# Editing a nanobody against a Hymenobacter N-acetyltransferase

The target was an N-acetyltransferase from Hymenobacter, and the binder was a 115-residue nanobody.

Target sequence: MLTQICRRRSPAAPQTPPFVLQPPTNQSLPMSIQHDSAAHRFTATQPEGTGELVYELPKTGVIDFVHTFVDEALRGQGVADELARAGLAYARAQHLKARTTCSFMASFAQRHHAEYADVLAA

Starting nanobody: QVQLQESGGGLVQAGGSLRLSCAASGSTFSTYTRTWYRQAPGKQREWVATMINGRITLYASSVEGRFTLSRDNAKNTVYLQMNSLKPEDTAVYYCNLVVRARQYWGQGTQVTVSS

Predicted starting complex, target first:
């Protein structure tokens, strides 16, 4: 049965990074998001861990985002938001109407409705 | 008013490379989604690649590993580097920009890959 676990906040990453005050360097850390259409999954990969956005295709023309997960080590880096953006951009590119069974996706869609109104189901 | 200008298309032999450019005028850089689509004669328009917020890149499975998106924020331009081109890549390539659910399109640039 489908489990709707949208996002997991980790307790704490035991990073001992310096308190680094540097402005963000132009060496932005790459965040690779891969889409596996056979597995109905977007995966964000970083050296510290991964995040996932899983969807279903319940009927022609509709995509339903049903599960979001982000490893604790990636918390605070906006990974779930980036996965949401990737999923909704894919829905737009494929001319699909998006449903947001996952509560994180529903909240994201509500907060960004003006940007994604063209893909969100009424 | 936002306008998009594609360039860089042309004729190339199979196995060759081209770099397409999509320059946006009218102020906005990096914060909006840019997408490449292509349309071959007699076929539906097909998604190729998307850059989100100037950082995240997604590719259709048919082009992954061969095509690479990049950007030049000073020029408000997104590039599509196309390597290992195949005759099946022959199409008009269109740039698309999304601003607050509104889409803007360029005029397209023709890419022809001969065998």
């Amino acid at each position: 049965m489908l489990t709707q676990i949208c996002r997991r906040r980790s307790p704490a990453a035991p990073q001992t990074p310096p308190f680094v005050l540097q402005p963000p360097t132009n060496q932005s850390l790459p965040m690779s998001i891969q889409h596996d259409s056979a597995a109905h999954r977007f995966t964000a990969t970083q050296p510290e861990g991964t995040g996932e956005l899983v969807y279903e295709l319940p009927k022609t023309g509709v995509i339903d985002f049903v599960h979001t997960f982000v490893d604790e080590a990636l918390r605070g880096q906006g990974v779930a938001d980036e996965l949401a953006r990737a999923g909704l951009a894919y829905a737009r590119a494929q001319h699909l109407k998006a449903r947001t069974t996952c509560s994180f996706m529903a909240s994201f869609a509500q907060r960004h409705h003006a940007e994604y109104a063209d893909v969100l189901a009424a | 008013q936002v306008q998009l200008q594609e360039s860089g298309g042309g004729l190339v032999q199979a196995g060759g490379s081209l770099r397409l450019s999509c320059a946006a005028s009218g102020s906005t850089f990096s914060t909006y989604t840019r997408t490449w689509y292509r349309q071959a004669p007699g076929k539906q328009r097909e998604w190729v690649a998307t850059m989100i917020n100037g950082r995240i890149t997604l590719y259709a499975s048919s082009v992954e590993g061969r095509f690479t998106l990049s950007r030049d924020n000073a020029k408000n331009t997104v590039y599509l580097q196309m390597n290992s081109l195949k005759p099946e890549d022959t199409a008009v390539y269109y740039c698309n920009l999304v601003v607050r659910a509104r889409q803007y399109w360029g005029q397209g640039t023709q890419v022809t890959v001969s065998s």

The starting design lay across a target helix running from Glu82 to Gln94. From CDR2, Ile52 packed on the target's Arg85, Ala86 and Ala89, Arg55 formed a salt bridge with its Glu82, and Ile56 and Leu58 reached its Ile33 on a nearby strand. Framework residues Tyr37 and Trp47 covered the target's Ala93, with Trp47 also against Tyr90. In CDR3, Val98 and Gln103 rested on the target's Arg92, while Ala101 met a second helical patch around Glu115.

All structures and binding outcomes here were computed, and none was measured. Each step edited the parent, meaning the best nanobody so far. Numbering is sequential along each chain and follows no antibody scheme.

## Step 1: p.Arg100Asn and p.Ala101Ile

Together, p.Arg100Asn and p.Ala101Ile were predicted to weaken binding. Arg100 had only grazed the target's Ala114 and Glu115, whereas Ala101 had made a backbone hydrogen bond with Glu115 and packed on Ala117 and Asp118. A branched isoleucine may have crowded that close approach, but the variant could not be placed reliably. The parent stayed.

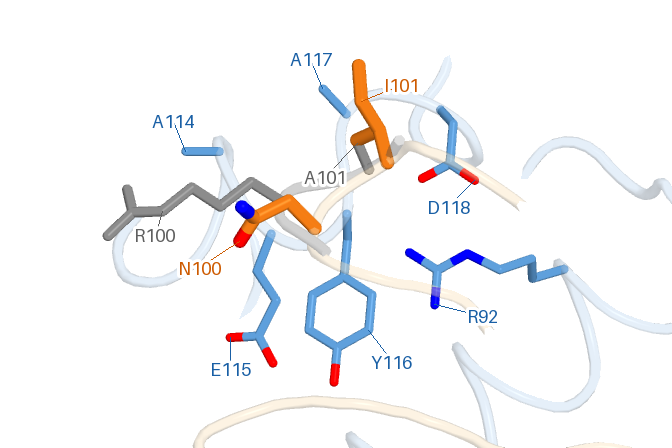
The p.Ala101Ile and p.Arg100Asn edits near target Arg92 and Ala114 to Asp118, with old side chains gray, new ones orange and target residues blue. These views use one predicted model apiece and draw its polar contacts as dashes; the description keeps to bonds found in a majority of the models.

## Step 2: p.Ile52Phe

The p.Ile52Phe variant came out far behind in the prediction and was dropped. Ile52 had fitted against the target's Arg85, Ala86 and Ala89, and phenylalanine left no trustworthy pose. Both side chains are hydrophobic, so shape was the likely problem on this closely packed stretch of helix.

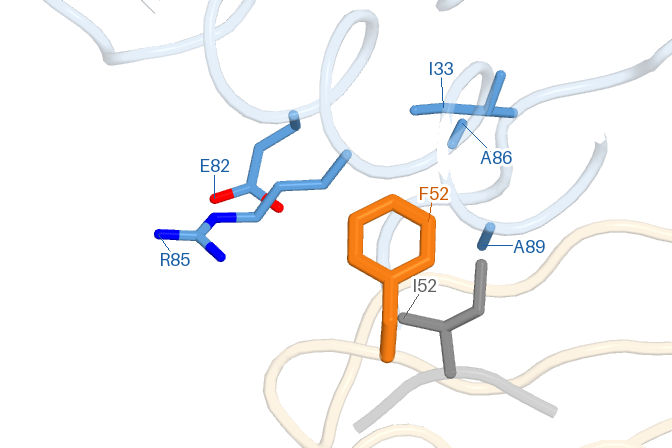
The p.Ile52Phe edit with target Arg85, Ala86 and Ala89.

## Step 3: p.Thr57Ile and p.Arg100Gln

Combining p.Thr57Ile with p.Arg100Gln left predicted binding about the same. Before and after, position 57 merely brushed the target's Ile33, and position 100 its Ala114 and Glu115. Arginine's charge apparently mattered little at such a glancing contact. Neither edit was kept.

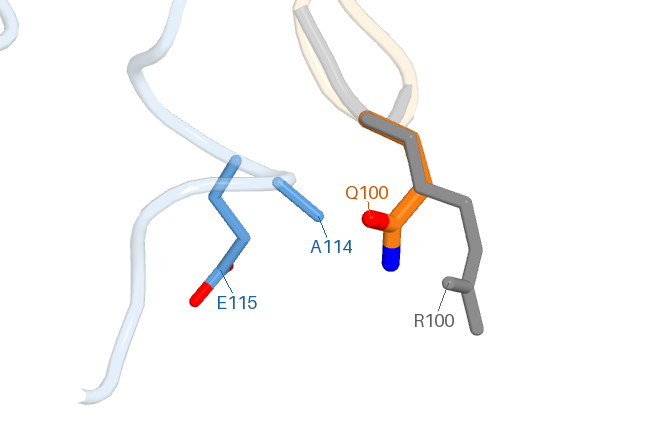
The p.Arg100Gln edit beside target Ala114 and Glu115.

## Step 4: p.Asn53Asp and p.Ala101Tyr

With p.Asn53Asp and p.Ala101Tyr, binding was predicted to weaken sharply, and the parent stood. Asn53 had been at the fringe of the target's Glu82 and Arg85, and Ala101 close against its Glu115 backbone. No dependable pose emerged, so a misplaced negative charge and an oversized ring both remained possible causes.

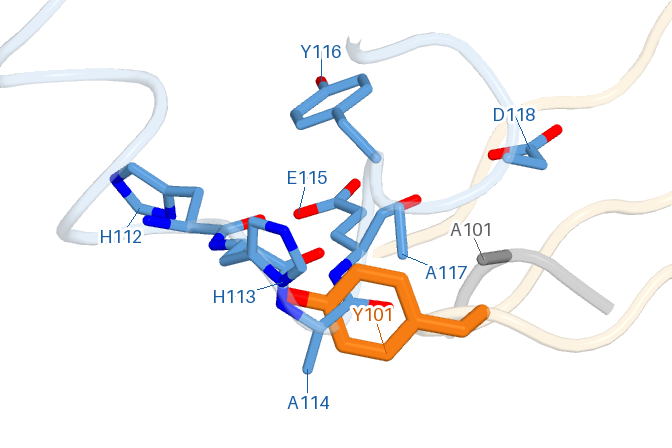
The p.Ala101Tyr edit, laid onto the parent's pose, near target His112 to Asp118.

## Step 5: p.Ile52Lys and p.Ala101Met

The pair p.Ile52Lys and p.Ala101Met fell far behind in the prediction and was discarded. Lysine brought a positive charge where isoleucine had packed on the target's Arg85 and neighbouring alanines, while methionine lengthened the side chain facing its Ala117 and Asp118. Either could have disturbed the fit, and the modelled pose was too uncertain to say which.

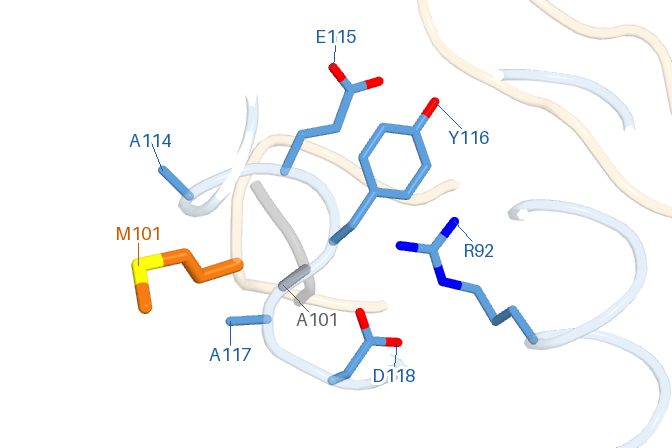
The p.Ala101Met edit, laid onto the parent's pose, with target Arg92 and Ala114 to Asp118.

## Step 6: p.Thr50Ile and p.Val98Thr

Introducing p.Thr50Ile and p.Val98Thr was predicted to strengthen binding greatly, and this variant became the parent. Thr50 had scarcely reached the target's Ala89, but isoleucine packed on it. Thr98 rested on the target's Arg92 as valine had. Elsewhere, Trp47 gained packing on the target's Gln94, and Ala101 lost its contact with Ala117. Better hydrophobic cover of Ala89 was a plausible explanation, although the edits were not separated.

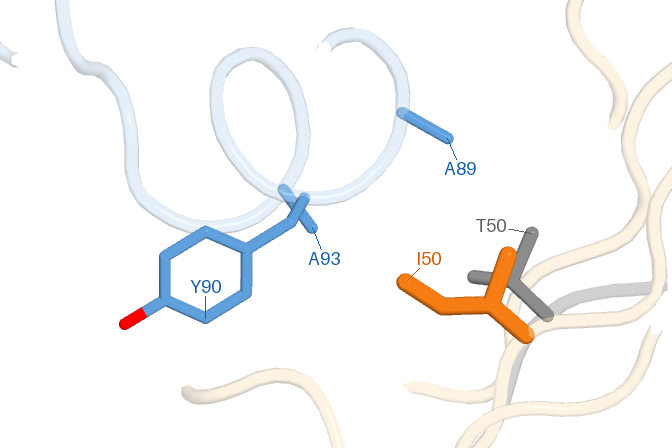
The p.Thr50Ile edit facing target Ala89, Tyr90 and Ala93.

## Step 7: p.Gln103Ser

The p.Gln103Ser edit made little difference to predicted binding and was not retained. In the new parent, Gln103 only skimmed the target's Arg92 and Asp118, and the shorter serine made no consistent contact. This suggested that glutamine had contributed little.

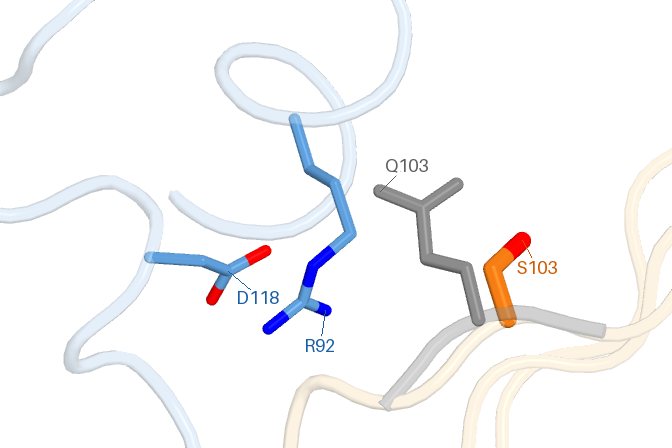
The p.Gln103Ser edit near target Arg92 and Asp118.

## Step 8: p.Ile56Val and p.Leu58Asp

The prediction put p.Ile56Val with p.Leu58Asp far behind the parent, which stayed. Ile56 had packed on the target's Ile33 and Glu82, and Leu58 on its Ile33 and Phe42. The variant had no reliable pose. Trimming one side chain and charging the other probably deprived these hydrophobic strand residues of suitable partners.

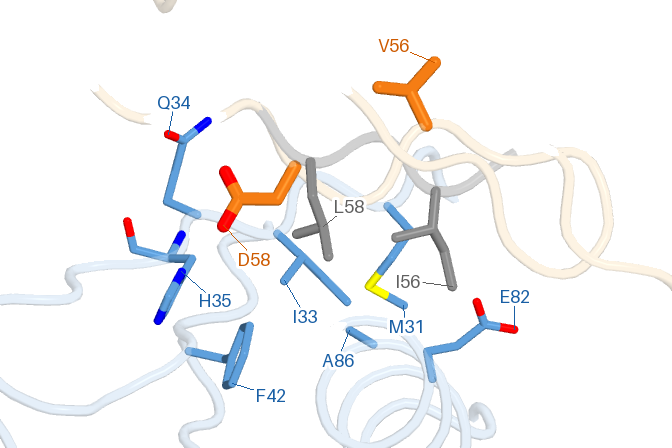
The p.Leu58Asp and p.Ile56Val edits, laid onto the parent's pose, around target Ile33, Phe42, Glu82 and Ala86.

## Step 9: p.Arg55Lys and p.Thr98Val

Making p.Arg55Lys and p.Thr98Val together was predicted to strengthen binding, and both were carried forward. Lysine kept the salt bridge to the target's Glu82, and the restored valine packed on its Arg92 just as threonine had. These contacts did not explain the gain, and neither edit could be credited alone.

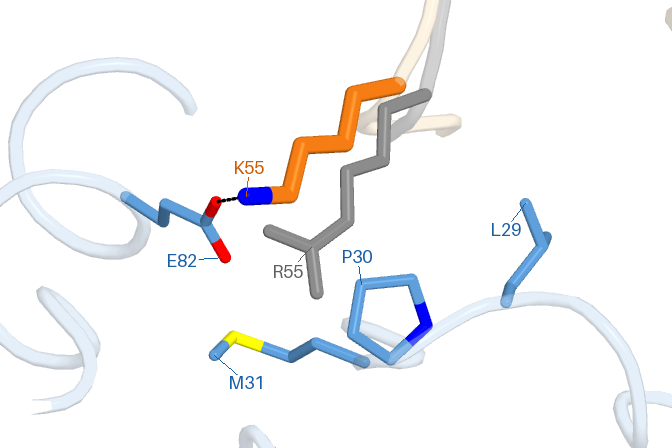
The p.Arg55Lys edit with target Leu29, Pro30, Met31 and Glu82.

## Step 10: p.Thr33Glu

The CDR1 edit p.Thr33Glu came out ahead in the prediction and joined the parent. Threonine had made only faint contact with the target's Ala89 and Arg92. Glutamate packed on Ala89 and formed a salt bridge with Arg92. Its extra length and negative charge appeared to suit a site with a small nonpolar residue beside a positive one.

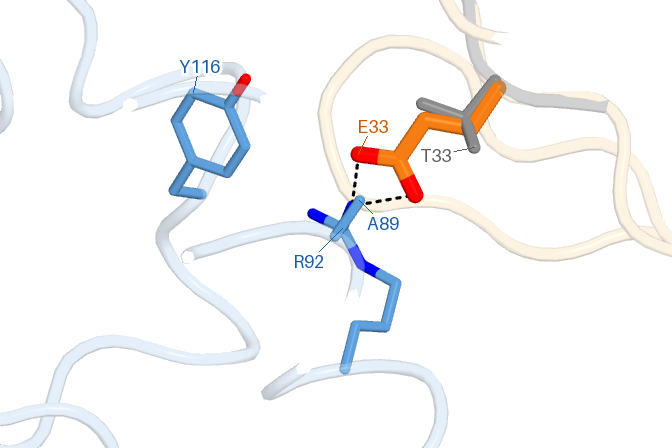
The p.Thr33Glu edit with target Ala89, Arg92 and Tyr116.

## Step 11: p.Leu58Asn and p.Gln103Leu

A large loss of binding was predicted for p.Leu58Asn with p.Gln103Leu, so neither was kept. Leu58 had packed on the target's Ile33, Phe42 and Ala86, while Gln103 hardly met its Arg92 and Asp118. The variant could not be positioned with confidence. A polar amide on that hydrophobic patch was the likelier culprit, though it was not tested alone.

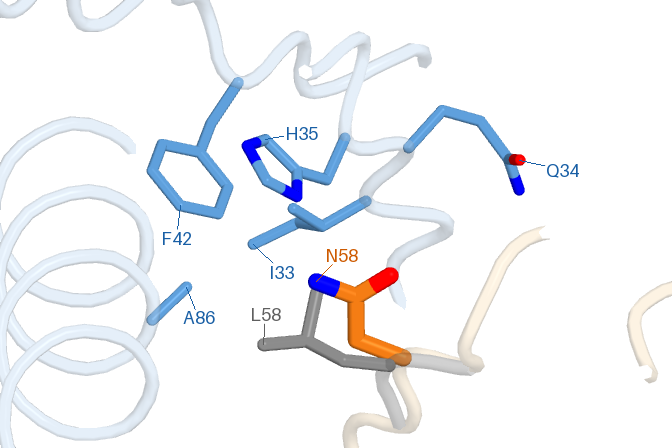
The p.Leu58Asn edit, laid onto the parent's pose, among target Ile33, Phe42 and Ala86.

## Step 12: p.Thr31Arg and p.Leu58Phe

The variant carrying p.Thr31Arg and p.Leu58Phe came out about level in the prediction, leaving the parent in place. Thr31 had grazed the target's Glu115, whereas arginine sat near the like-charged Arg85. Phe58 kept leucine's packing on the target's Phe42 and Ala86 and exchanged Ile33 for Tyr90. The patch seemed to accept a nonpolar ring, unless opposing effects cancelled.

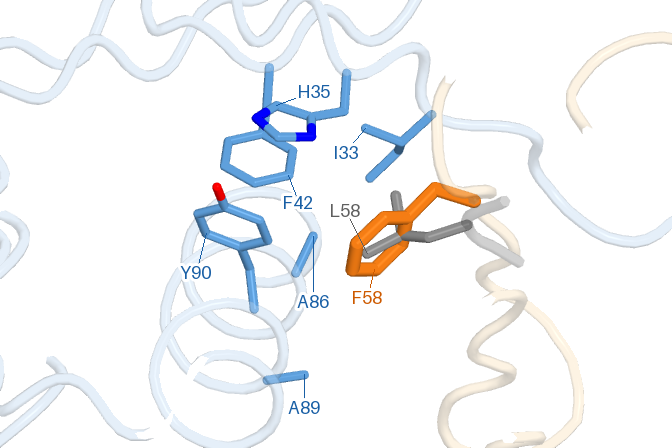
The p.Leu58Phe edit among target Ile33, Phe42, Ala86 and Tyr90.

## Step 13: p.Thr31Arg and p.Lys55Val

Pairing p.Thr31Arg with p.Lys55Val also left predicted binding essentially unchanged, and the pair was set aside. Arg31 again approached the target's Arg85. In this parent, Lys55 only brushed the target's Met31 and Glu82, and valine retained just the light touch on Met31. A positive charge at position 55 therefore looked dispensable.

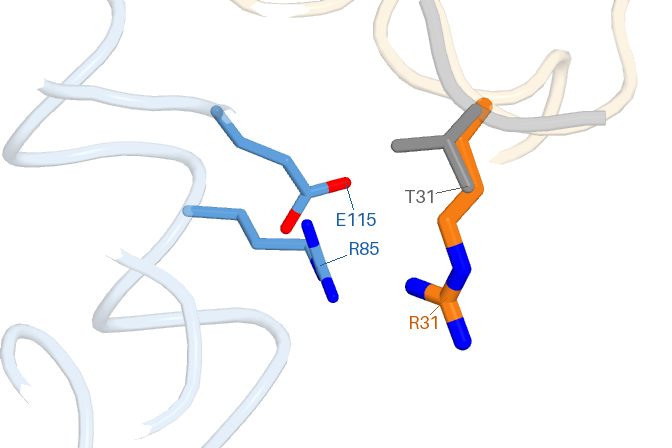
The p.Thr31Arg edit near target Arg85 and Glu115.

## Step 14: p.Glu33Ile

On its own, p.Glu33Ile was predicted to weaken binding greatly, so glutamate stayed. Isoleucine lost both the salt bridge to the target's Arg92 and the packing on its Ala89, making only slight contact with either. Like the original threonine, it branches near the backbone and is uncharged, which suggested that this site rewarded reach and a negative charge.

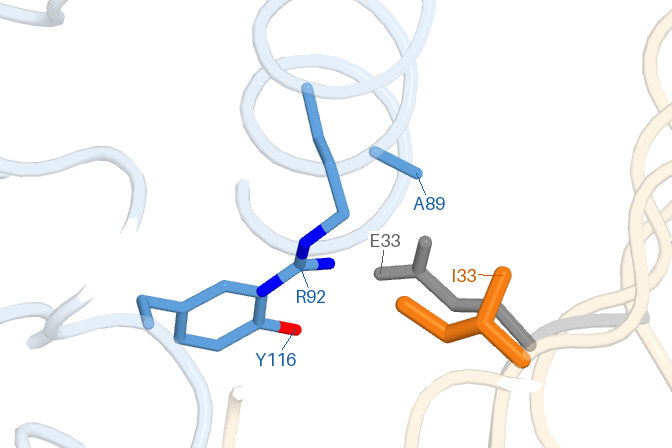
The p.Glu33Ile edit with target Ala89, Arg92 and Tyr116.

## Step 15: p.Thr31Leu and p.Ile50Leu

With p.Thr31Leu and p.Ile50Leu, the design came out behind in the prediction and was dropped. Leu31 lost threonine's faint contact with the target's Glu115. Leu50 still packed on the target's Ala89, but Trp47 no longer packed on its Gln94. Isoleucine's particular branching may have helped seat the neighbouring framework, although a cost at position 31 could not be excluded.

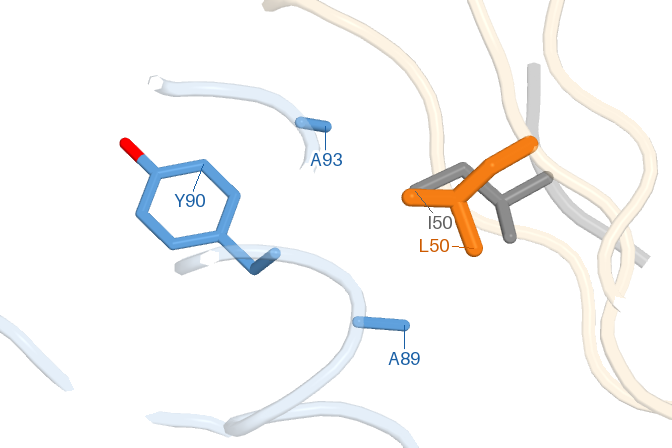
The p.Ile50Leu edit facing target Ala89, Tyr90 and Ala93.

## Step 16: p.Lys55Arg and p.Arg100Asn

Predicted binding held roughly steady with p.Lys55Arg and p.Arg100Asn, and the parent remained. Where lysine had made light contact, Arg55 formed a salt bridge with the target's Glu82 and hydrogen bonds to the backbone of its Leu29 and Met31. Asn100 skimmed the target's Ala114 and Glu115 as arginine had, and Ala101 regained its backbone hydrogen bond with Glu115. The added polar contacts brought no clear benefit, perhaps because water competes well for such groups.

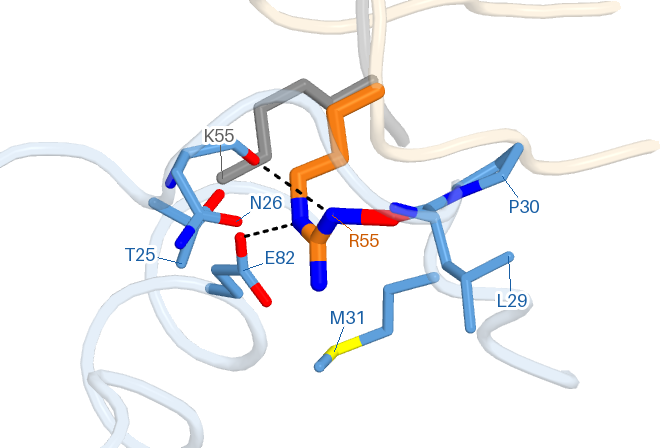
The p.Lys55Arg edit with target Leu29, Pro30, Met31 and Glu82.

## Step 17: p.Leu58Tyr

The p.Leu58Tyr edit was predicted to weaken binding and was not kept. Like phenylalanine, tyrosine gave up the target's Ile33 and packed on its Phe42, Ala86 and Tyr90. It also hydrogen-bonded to the backbone of Ala86 and Tyr90. Burying a hydroxyl may have cost more than those bonds repaid, consistent with the setbacks for variants carrying aspartate or asparagine here.

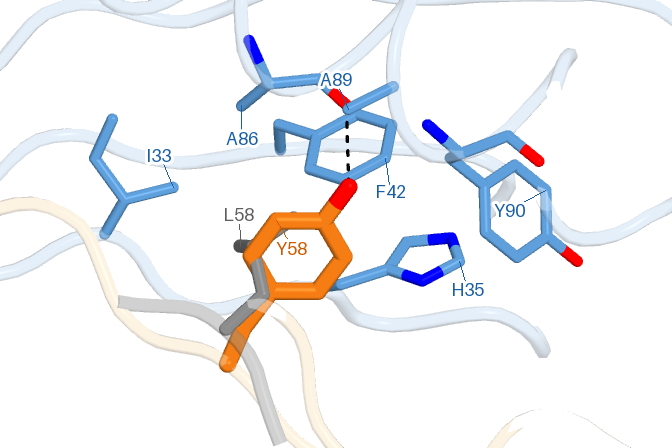
The p.Leu58Tyr edit among target Ile33, Phe42, Ala86 and Tyr90.

## Step 18: p.Ile50Gly and p.Arg100Gln

The combination of p.Ile50Gly and p.Arg100Gln came out far behind in the prediction, and the parent was retained. Glycine left no side chain to cover the target's Ala89, and Trp47 again lost its packing on Gln94. Gln100 kept the same marginal contacts as arginine and had been tolerated in step 3, which pointed to the gap at position 50.

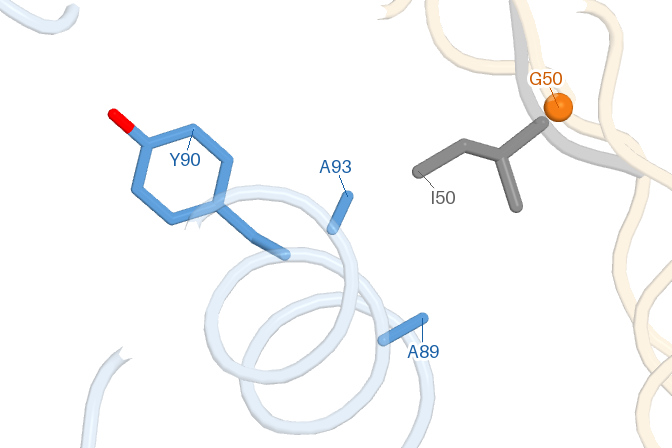
The p.Ile50Gly edit facing target Ala89, Tyr90 and Ala93.

## Step 19: p.Ile52Leu and p.Ala101Trp

Binding was predicted to weaken markedly with p.Ile52Leu and p.Ala101Trp, and both were discarded. Leu52 held on to the target's Arg85 and Ala86 but lost Ala89. Trp101 packed on the target's Ala114 instead of Asp118. Poorer helix coverage and excess bulk in CDR3 were both plausible causes.

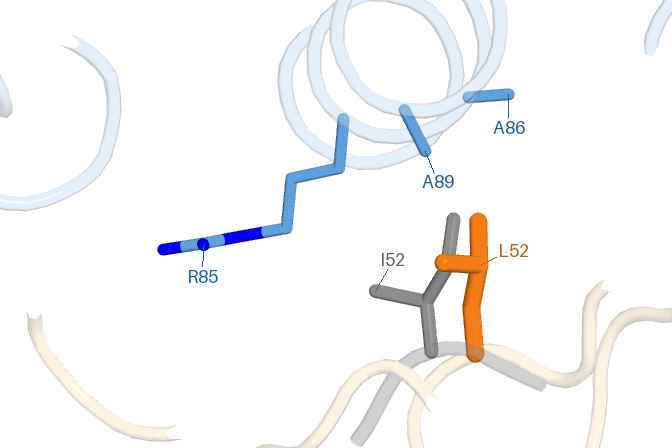
The p.Ile52Leu edit with target Arg85, Ala86 and Ala89.

## The final design and what the target wants

The best design was the parent from step 10, carrying p.Thr33Glu, p.Thr50Ile and p.Arg55Lys, with position 98 back at valine. It came out far ahead of the start in the prediction, with a confidently modelled interface.

Final nanobody: QVQLQESGGGLVQAGGSLRLSCAASGSTFSTYERTWYRQAPGKQREWVAIMINGKITLYASSVEGRFTLSRDNAKNTVYLQMNSLKPEDTAVYYCNLVVRARQYWGQGTQVTVSS

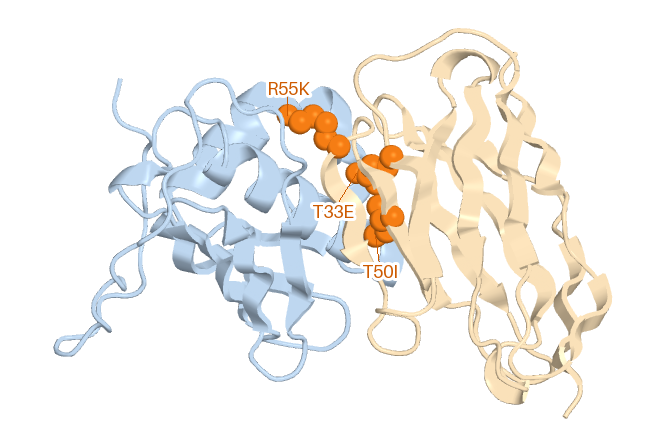
The whole final complex, with the target pale blue, the nanobody pale orange and side chains differing from the start as orange spheres.

The predictions favored close hydrophobic cover of the target's alanine-rich helix. Isoleucine suited nanobody positions 50 and 52, over the target's Ala89 and Ala86, while Tyr37 and Trp47, never edited, covered its Ala93. The target's Arg92 favored a glutamate at position 33, with Val98 packed alongside. On the strand side, Ile56 and Leu58 supplied nonpolar partners for the target's Ile33 and Phe42, and phenylalanine seemed tolerable at 58. The nanobody's Glu64 also hydrogen-bonded to the target's Gln34, a contact no edit probed.

The predictions argued against polar side chains at 58, shrinking 50, reshaping 52 and removing the acid at 33. Every variant that enlarged Ala101 also fell behind, though always alongside another edit. Positions 31, 55, 57, 100 and 103 each accepted some change, and extra hydrogen bonds did not by themselves improve predicted binding.